Mutating a nanobody against a Desulfobacterales histidine kinase

The target is a histidine kinase from Desulfobacterales, possibly just one domain of it: MKDVFTICVLDDEPIVGDRLKPELEEDGYEVEVFTDSASAIRRLDEKCFDIFITDLKMEGVDGMGFLEKVKESCKNSEVIMITGYATLESVRESFVRGAYDVIAKPFRIDEIRAAVKKARSRVRKTRG

The starting nanobody, numbered sequentially along its chain, is: EVQLVESGGGLVQAGGSLRLSCVASGITISGHDLAWYRQPPGNERDWVATITSRRIHYADSVKGRFTVSRDNAKNTLYLQMNSLEPEDTATYYCWDYDAEIWGQGTLVTVSS

Here is the predicted structure of the unmutated complex.
């Protein structure tokens, strides 16, 4: 029986996933890391993750496009956006499109851990 | 007390070269994962390059033109920028993933 929360990290900057994966796994999550949106989108055909952490700016399907695909395909999932420039407009648009949170890059690991913990609580509530 | 200080920015003609430095004080950066970021005027901060103990990675937009390196004896991270284009105009920052700090930045302006 599945009791472990799953996280997808999508960021074209390889060190983001490399540093987040071990820290989040230490917190008890299962983590998959992708450095391009096409690979992450293909993975959505196979499974939904409980929490997605995605860079806003990427080549191909950008973070807003990825957010929309997640919300279409994985209605019980939460998405945390990360962005190098968190303007009021980009933050507002992310929330309008259904993002759970927006975090500025570069980020401190504890910022991500806190956001994931809060998103996990919301995912648990929607599952009943 | 603990800080990163970027330098070496300036005005350069397209096709030219610059070398940026990031000098650390109050910490030793040997063995740390370090990166260069840049923020073009009025735009988002973009990743440029990362150097770890095992690998060096570059953003596609700078691959082949920029080279990151470090000199542990001088506690300094470098970014060699060749074949500069106007699109490289930005304030450049170094970031230390282990210490979770960054500097004040150094401005690079590339004129056509």
């Amino acid at each position: 029986m599945k009791d472990v929360f799953t996280i997808c990290v999508l960021d074209d900057e390889p060190i983001v996933g490399d540093r987040l994966k071990p820290e989040l796994e230490e917190d008890g999550y299962e983590v998959e890391v992708f450095t391009d949106s096409a690979s992450a989108i293909r993975r959505l055909d196979e499974k939904c993750f409980d929490i997605f952490i995605t860079d806003l700016k990427m080549e191909g399907v950008d973070g807003m496009g990825f957010l929309e695909k997640v919300k279409e395909s994985c209605k019980n999932s939460e998405v945390i956006m990360i962005t190098g420039y968190a303007t009021l407009e980009s933050v507002r648009e992310s929330f309008v499109r259904g993002a759970y949170d927006v975090i500025a890059k570069p980020f401190r690991i504890d910022e991500i851990r806190a956001a994931v913990k809060k998103a996990r609580s919301r995912v648990r509530k929607t599952r009943g | 007390e603990v800080q990163l200080v970027e330098s070496g920015g300036g005005l350069v003609q397209a096709g030219g070269s610059l070398r940026l430095s990031c000098v650390a004080s109050g910490i030793t950066i040997s063995g740390h994962d370090l990166a260069w970021y840049r923020q073009p005027p009025g735009n988002e901060r973009d990743w440029v390059a990362t150097i770890t103990s095992r690998r060096i990675h570059y953003a596609d937009s700078v691959k082949g033109r920029f080279t990151v390196s470090r000199d542990n004896a001088k506690n300094t991270l470098y970014l060699q920028m060749n074949s500069l284009e106007p699109e490289d105009t930005a304030t450049y920052y170094c970031w230390d993933y282990d210490a979770e700090i960054w500097g004040q930045g150094t401005l690079v302006t590339v004129s056509s």

All structures and binding outcomes here are computed predictions, not measurements.

The first step is Y97R+D98F+E100D, in the binder's CDR3 loop. Tyr97 hydrogen-bonds to target Glu13 and lies against Ile15 and Arg19, while Asp98 and Glu100 form salt bridges with target Arg19 and Arg108, respectively. Predicted affinity falls far below the baseline, the best design so far. No reliable pose emerges, plausibly because the loop loses an acid and gains a positive charge beside target Arg19.

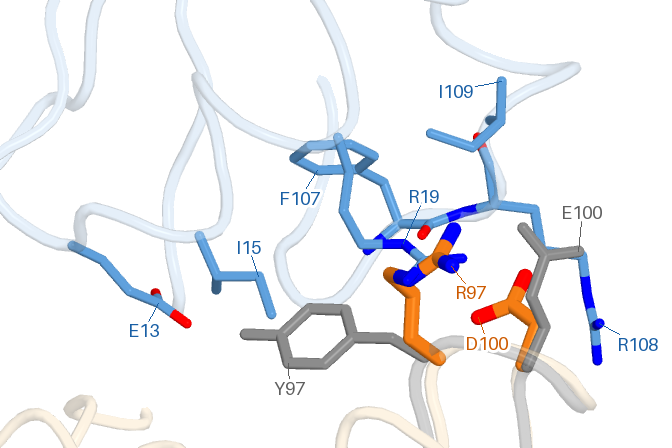
Y97R and E100D overlaid on the baseline pose, with old side chains gray, new ones orange, and target residues, including Glu13, Arg19 and Arg108, blue. Throughout, dashed lines are the polar contacts of just the one model drawn; some don't hold up in repeat predictions, and the text doesn't count them.

Next is D33I+D98L. Binder Asp33, in CDR1, touches target Ile15, and both aspartates pair with target Arg19. The result is probably a much worse binder. It cannot be placed with confidence, which suggests that greasy side chains are poor substitutes for the acids around that arginine.

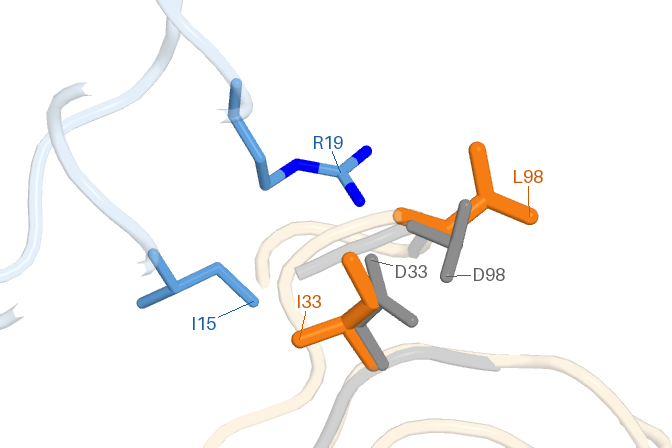
D33I+D98L overlaid on the baseline pose, beside target Ile15 and Arg19.

W95D replaces a CDR3 tryptophan that rests on target Pro106. With this mutation, the binder is predicted to grip the target less well. Its position becomes uncertain. Aromatic rings stack well on proline, and a small, charged aspartate likely cannot supply that contact.

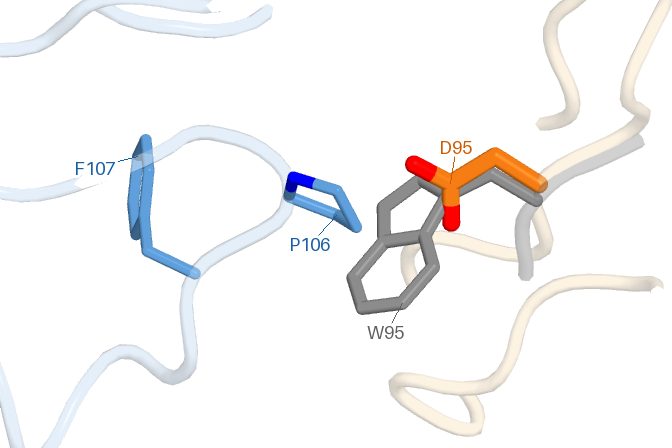
W95D beside target Pro106 and Phe107.

W95F puts a smaller aromatic ring at the same contact with target Pro106. This is likely a far poorer binder than the baseline, and it has no dependable pose. Aromatic character alone seems insufficient, so the breadth of tryptophan's double ring may matter.

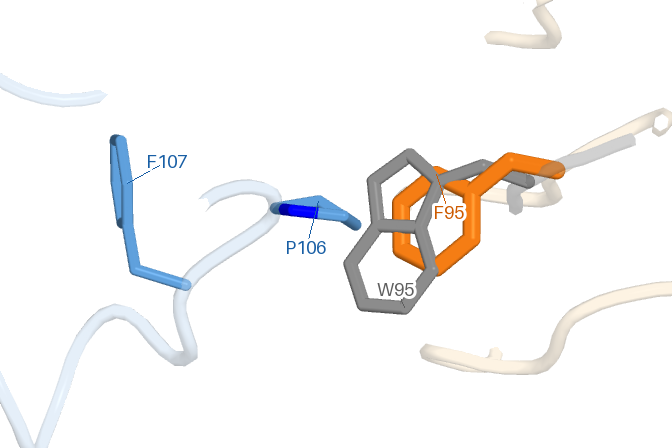
W95F beside target Pro106 and Phe107.

T52S+Y97F+E100F spans two loops. Thr52, in CDR2, grazes target Ile15, Tyr97 hydrogen-bonds to target Glu13, and Glu100 bonds to target Arg108 and the backbone of Ile109. The modelled hold on the target is tighter, and this becomes the baseline.

The pose shifts. Ser52 still only brushes target Ile15. Phe97 loses the bond to target Glu13 but keeps its packing against Ile15 and Arg19 and its backbone hydrogen bond to Arg19. Phe100 trades polar bonds for contact with target Pro106, Phe107 and Arg108. Covering that largely nonpolar patch may outweigh a salt bridge, though the three mutations cannot be credited separately.

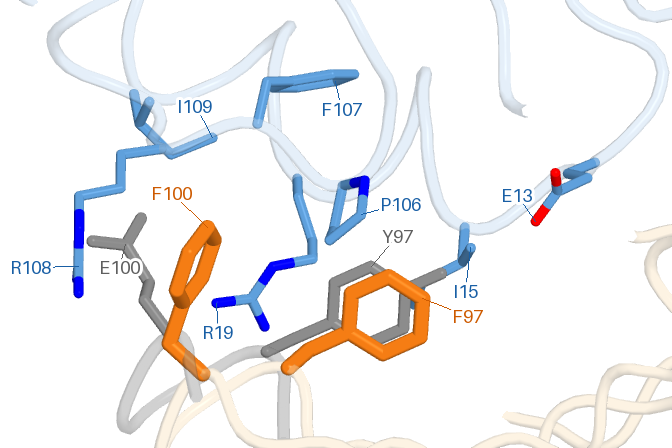
E100F and Y97F with target residues including Ile15, Arg19, Pro106, Phe107 and Arg108.

D33W+R55K alters two salt bridges, from binder Asp33 to target Arg19 and from binder Arg55, in CDR2, to target Asp18. Once both mutations are in, the nanobody is expected to bind much more loosely. No convincing complex forms. Lysine keeps its position's charge, so the bulky, neutral tryptophan is a natural suspect, but either could be responsible.

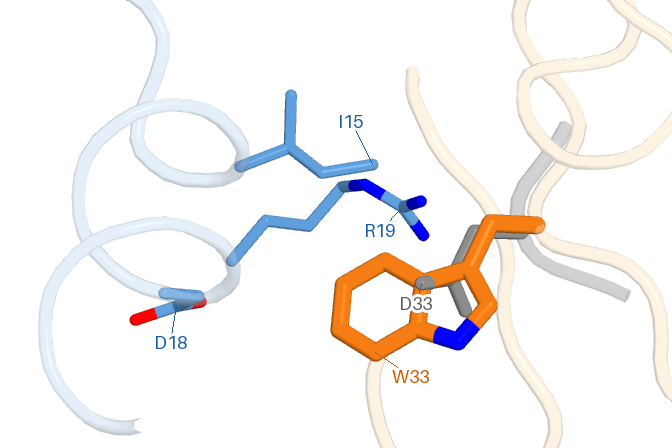
D33W near target Ile15, Asp18 and Arg19.

S52W+R55K enlarges Ser52, which skims target Ile15, and again swaps the arginine paired with target Asp18. Predicted affinity declines steeply from the baseline, leaving no trustworthy pose. Tryptophan may not fit, or lysine may lack the reach and geometry of arginine.

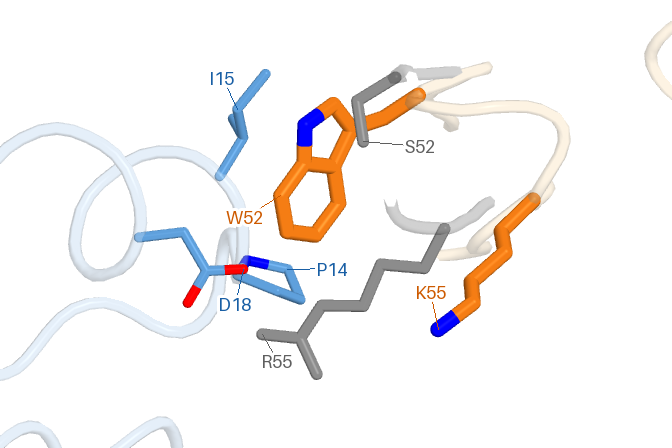
S52W+R55K near target Pro14, Ile15 and Asp18.

D33E+F97I+D98G changes three binder residues around target Arg19: both acids, and the ring that also touches target Ile15. This is probably a far worse binder. Its placement is unresolved, but lengthening one acid, deleting the other and removing the ring could well dismantle the arginine's surroundings.

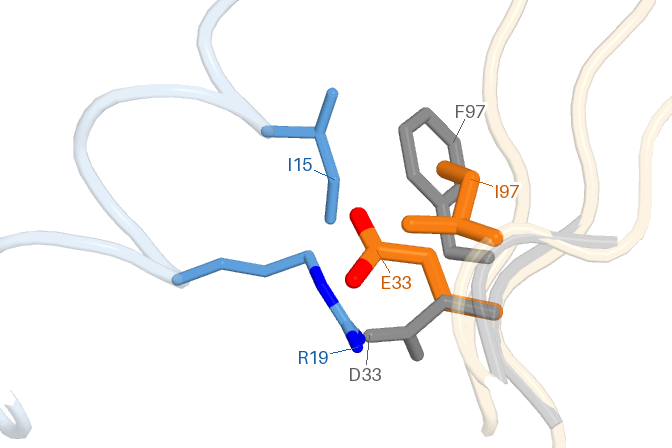
D33E and F97I overlaid on the baseline pose, with target Ile15 and Arg19.

F100Q removes the ring lying across target Pro106, Phe107 and Arg108. With glutamine there, the binder is predicted to grip much less well, and it finds no clear pose. Glutamine presumably offers neither phenylalanine's flat, nonpolar face nor the charge that let the original glutamate pair with target Arg108.

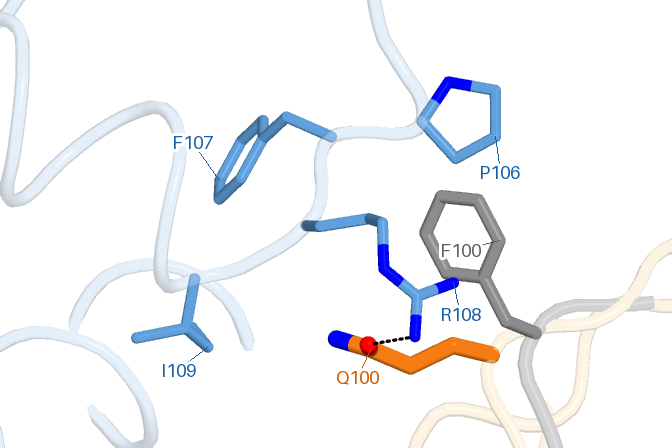
F100Q beside target Pro106, Phe107, Arg108 and Ile109.

R55M+F97I+F100H replaces the binder's partner for target Asp18, along with the rings on target Ile15 and Pro106. The variant is likely much poorer than the baseline. With no reliable structure, the cost of losing a salt bridge cannot be separated from that of altered packing.

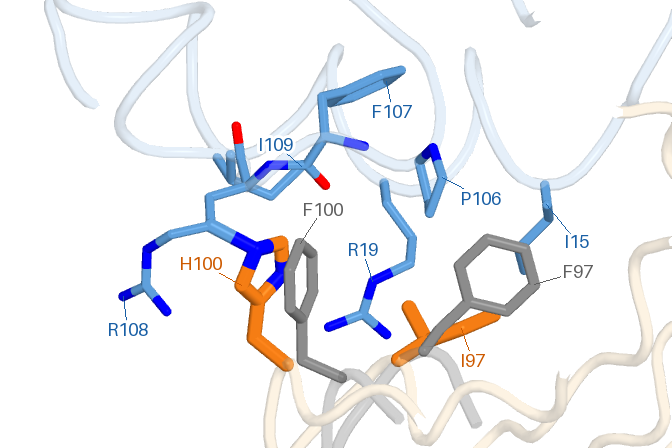
F100H and F97I with target residues including Ile15, Arg19, Pro106 and Arg108.

D33N+F97L+F100W changes an acid and a ring that meet target Arg19, plus the ring on target Pro106 through Arg108. The computed hold is far looser, and the pose is in doubt. Asparagine keeps aspartate's shape without its charge, while leucine and tryptophan reshape the packing, so several causes are possible.

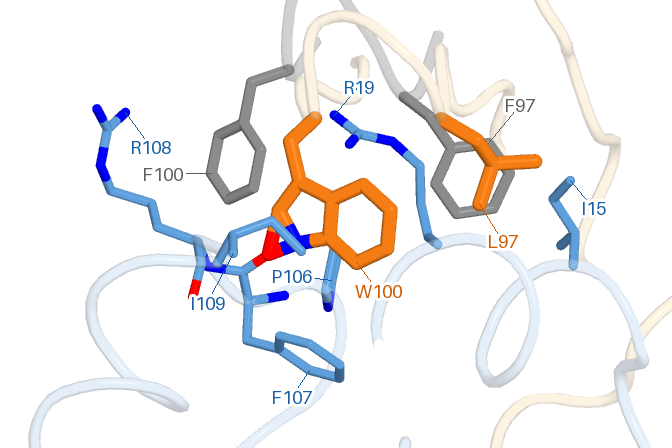
F100W and F97L with target residues including Ile15, Arg19, Pro106 and Arg108.

T50V+F100Y takes a hydroxyl from Thr50, a CDR2 residue against target Ile15, and adds one to the ring on target Pro106 through Arg108. Once these are made, the nanobody is expected to bind more loosely.

Both positions keep their packing partners, and Tyr100 adds a hydrogen bond to the backbone of target Pro106. Binder His57 gains one to target Asp18, but binder Asp33 loses contact with target Ile15. New hydrogen bonds may not repay lost packing and the cost of stripping water from polar groups.

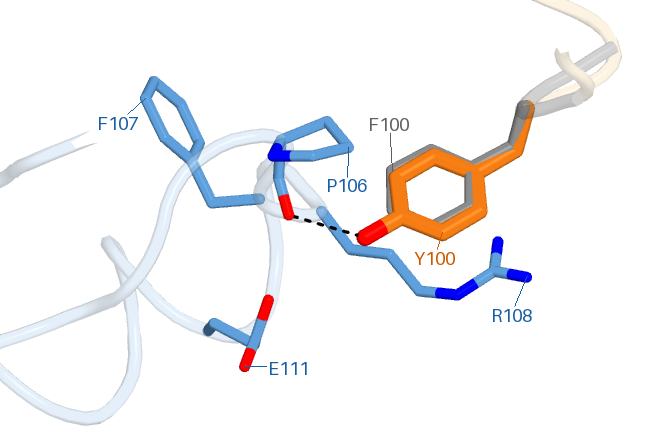
F100Y beside target Pro106, Phe107, Arg108 and Glu111.

D33I now comes alone, replacing the aspartate that touches target Ile15 and pairs with Arg19. Predicted affinity drops sharply from the baseline, with no credible pose. Isoleucine could in principle suit target Ile15, so the missing charge is the likelier problem.

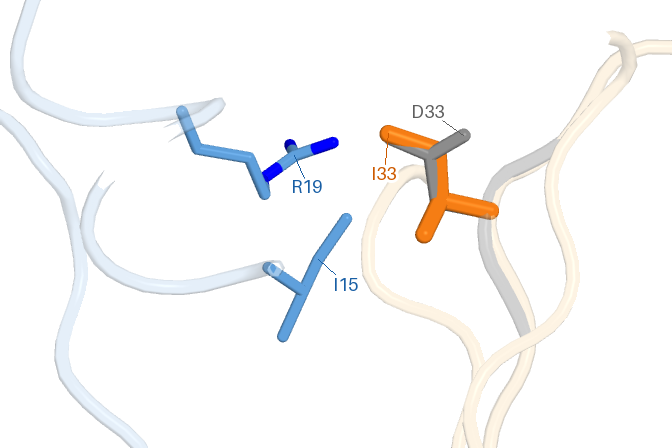
D33I overlaid on the baseline pose, beside target Ile15 and Arg19.

D98T replaces the other acid paired with target Arg19. It probably makes a much worse binder. The complex is no longer well defined, suggesting that a neutral hydroxyl cannot replace the charge and that the arginine needs both partners.

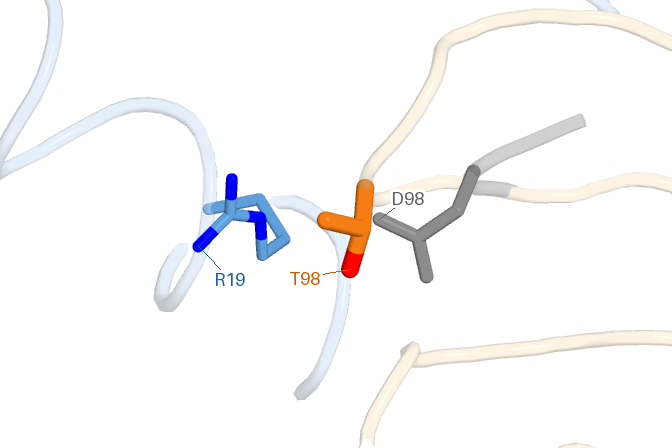
D98T beside target Arg19.

T50A trims the threonine against target Ile15 to a methyl side chain. With alanine, the binder is predicted to grip better, and the mutation joins the baseline. Ala50 still touches target Ile15, and binder His57 gains a hydrogen bond to target Asp18. That bond also appears with T50V+F100Y, so it guarantees nothing. Alanine may let the surfaces settle together more easily than branched threonine or valine.

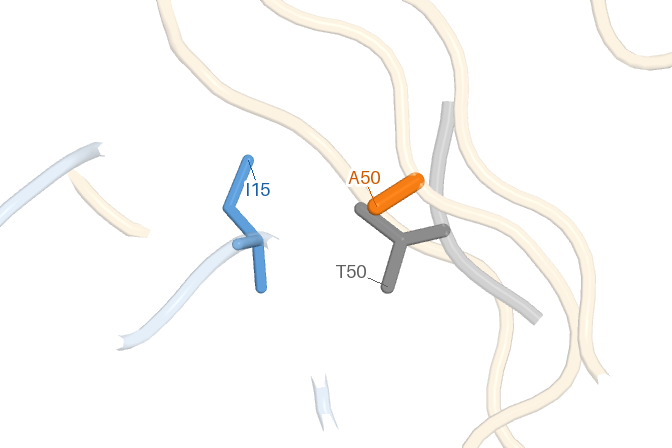
T50A beside target Ile15.

R55L+F100I puts aliphatic side chains in place of the arginine paired with target Asp18 and the ring on target Pro106 through Arg108. This is likely a far poorer binder than the baseline. Leu55 hardly reaches target Asp18, and Ile100 retains only target Arg108. The lost salt bridge and the smaller footprint probably both contribute.

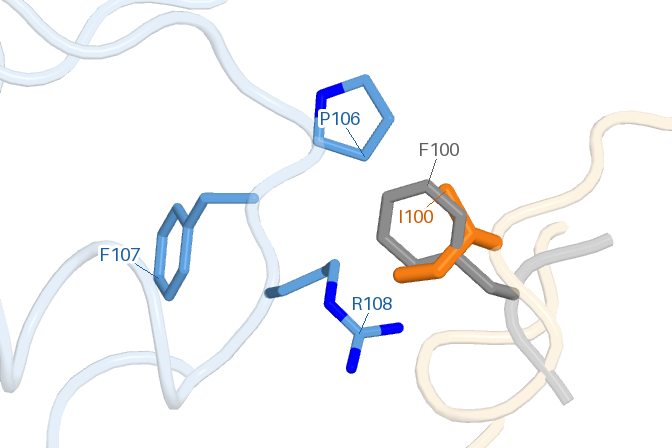
F100I beside target Pro106, Phe107 and Arg108.

R54W+H57M changes two CDR2 residues. Arg54 makes only glancing contact with target Asp18 and Pro22, while His57 sits on target Pro14 and Ile15 and hydrogen-bonds to Asp18. The modelled hold is tighter, and both mutations are carried forward.

Trp54 lies against target Asp18. Met57 gives up the hydrogen bond but still covers target Pro14 and Ile15, and the backbone bond from binder Phe97 to target Arg19 is regained. A broad ring and a flexible, nonpolar chain may fit this helix better, though neither is tested alone.

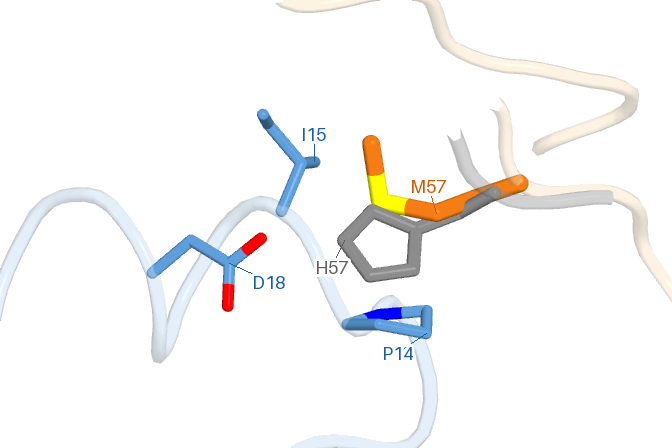
H57M beside target Pro14, Ile15 and Asp18.

R55L+F97K replaces the arginine paired with target Asp18 and the ring against target Ile15 and Arg19. Once both are changed, the nanobody is expected to bind far more loosely. No pose is convincing, perhaps because a salt bridge disappears while lysine brings a like charge toward target Arg19.

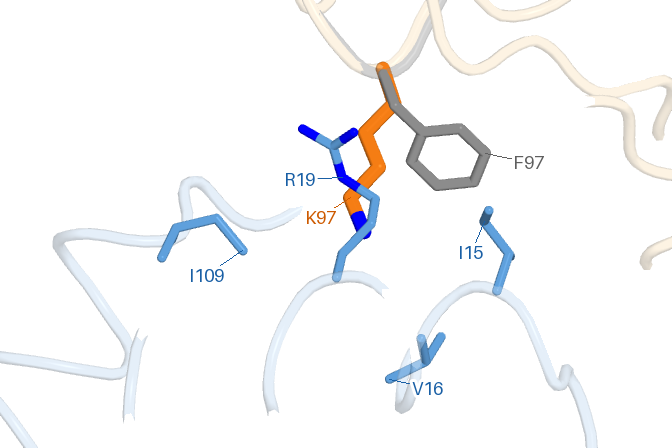
F97K overlaid on the baseline pose, with target Ile15, Val16, Arg19 and Ile109.

The best design overall carries T50A+T52S+R54W+H57M+Y97F+E100F. It has a confidently modelled interface and is predicted to bind far better than the start. Its sequence is: EVQLVESGGGLVQAGGSLRLSCVASGITISGHDLAWYRQPPGNERDWVAAISSWRIMYADSVKGRFTVSRDNAKNTLYLQMNSLEPEDTATYYCWDFDAFIWGQGTLVTVSS

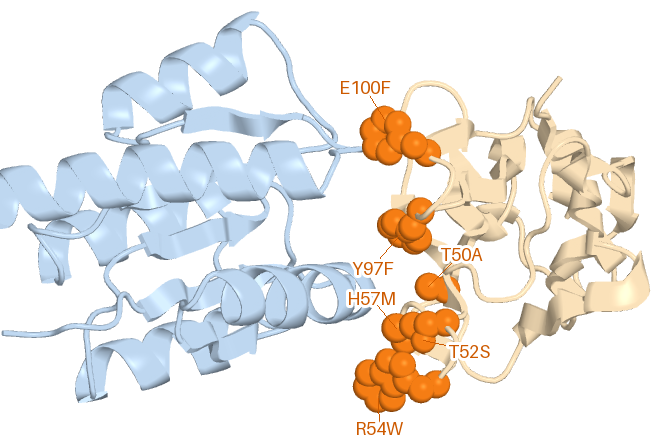
The final complex, with the target pale blue, the binder pale orange and the side chains that differ from the start as orange spheres.

Against this target, the predictions favor matched charges surrounded by close packing. Target Arg19 calls for aspartates at binder positions 33 and 98, each supported by a single mutation. Target Asp18 appears to prefer binder Arg55, although that residue only ever changes alongside others.

For packing, the predictions favor binder Trp95 and Phe100 around target Pro106, and Phe97 against target Ile15 and Arg19. Along the target helix from Pro14 to Asp18, they favor the binder's small Ala50 and the pairing of Trp54 with Met57. Binder framework residues Tyr37, Glu44, Trp47 and Trp102 also make contact but are untested.

The changes to avoid are neutralizing either aspartate, shrinking Trp95 and replacing Phe100 with a neutral polar chain. Variants with a positive charge at binder position 97, or an aliphatic side chain at 97 or 100, are also predicted to bind much less well, though always in company with other mutations.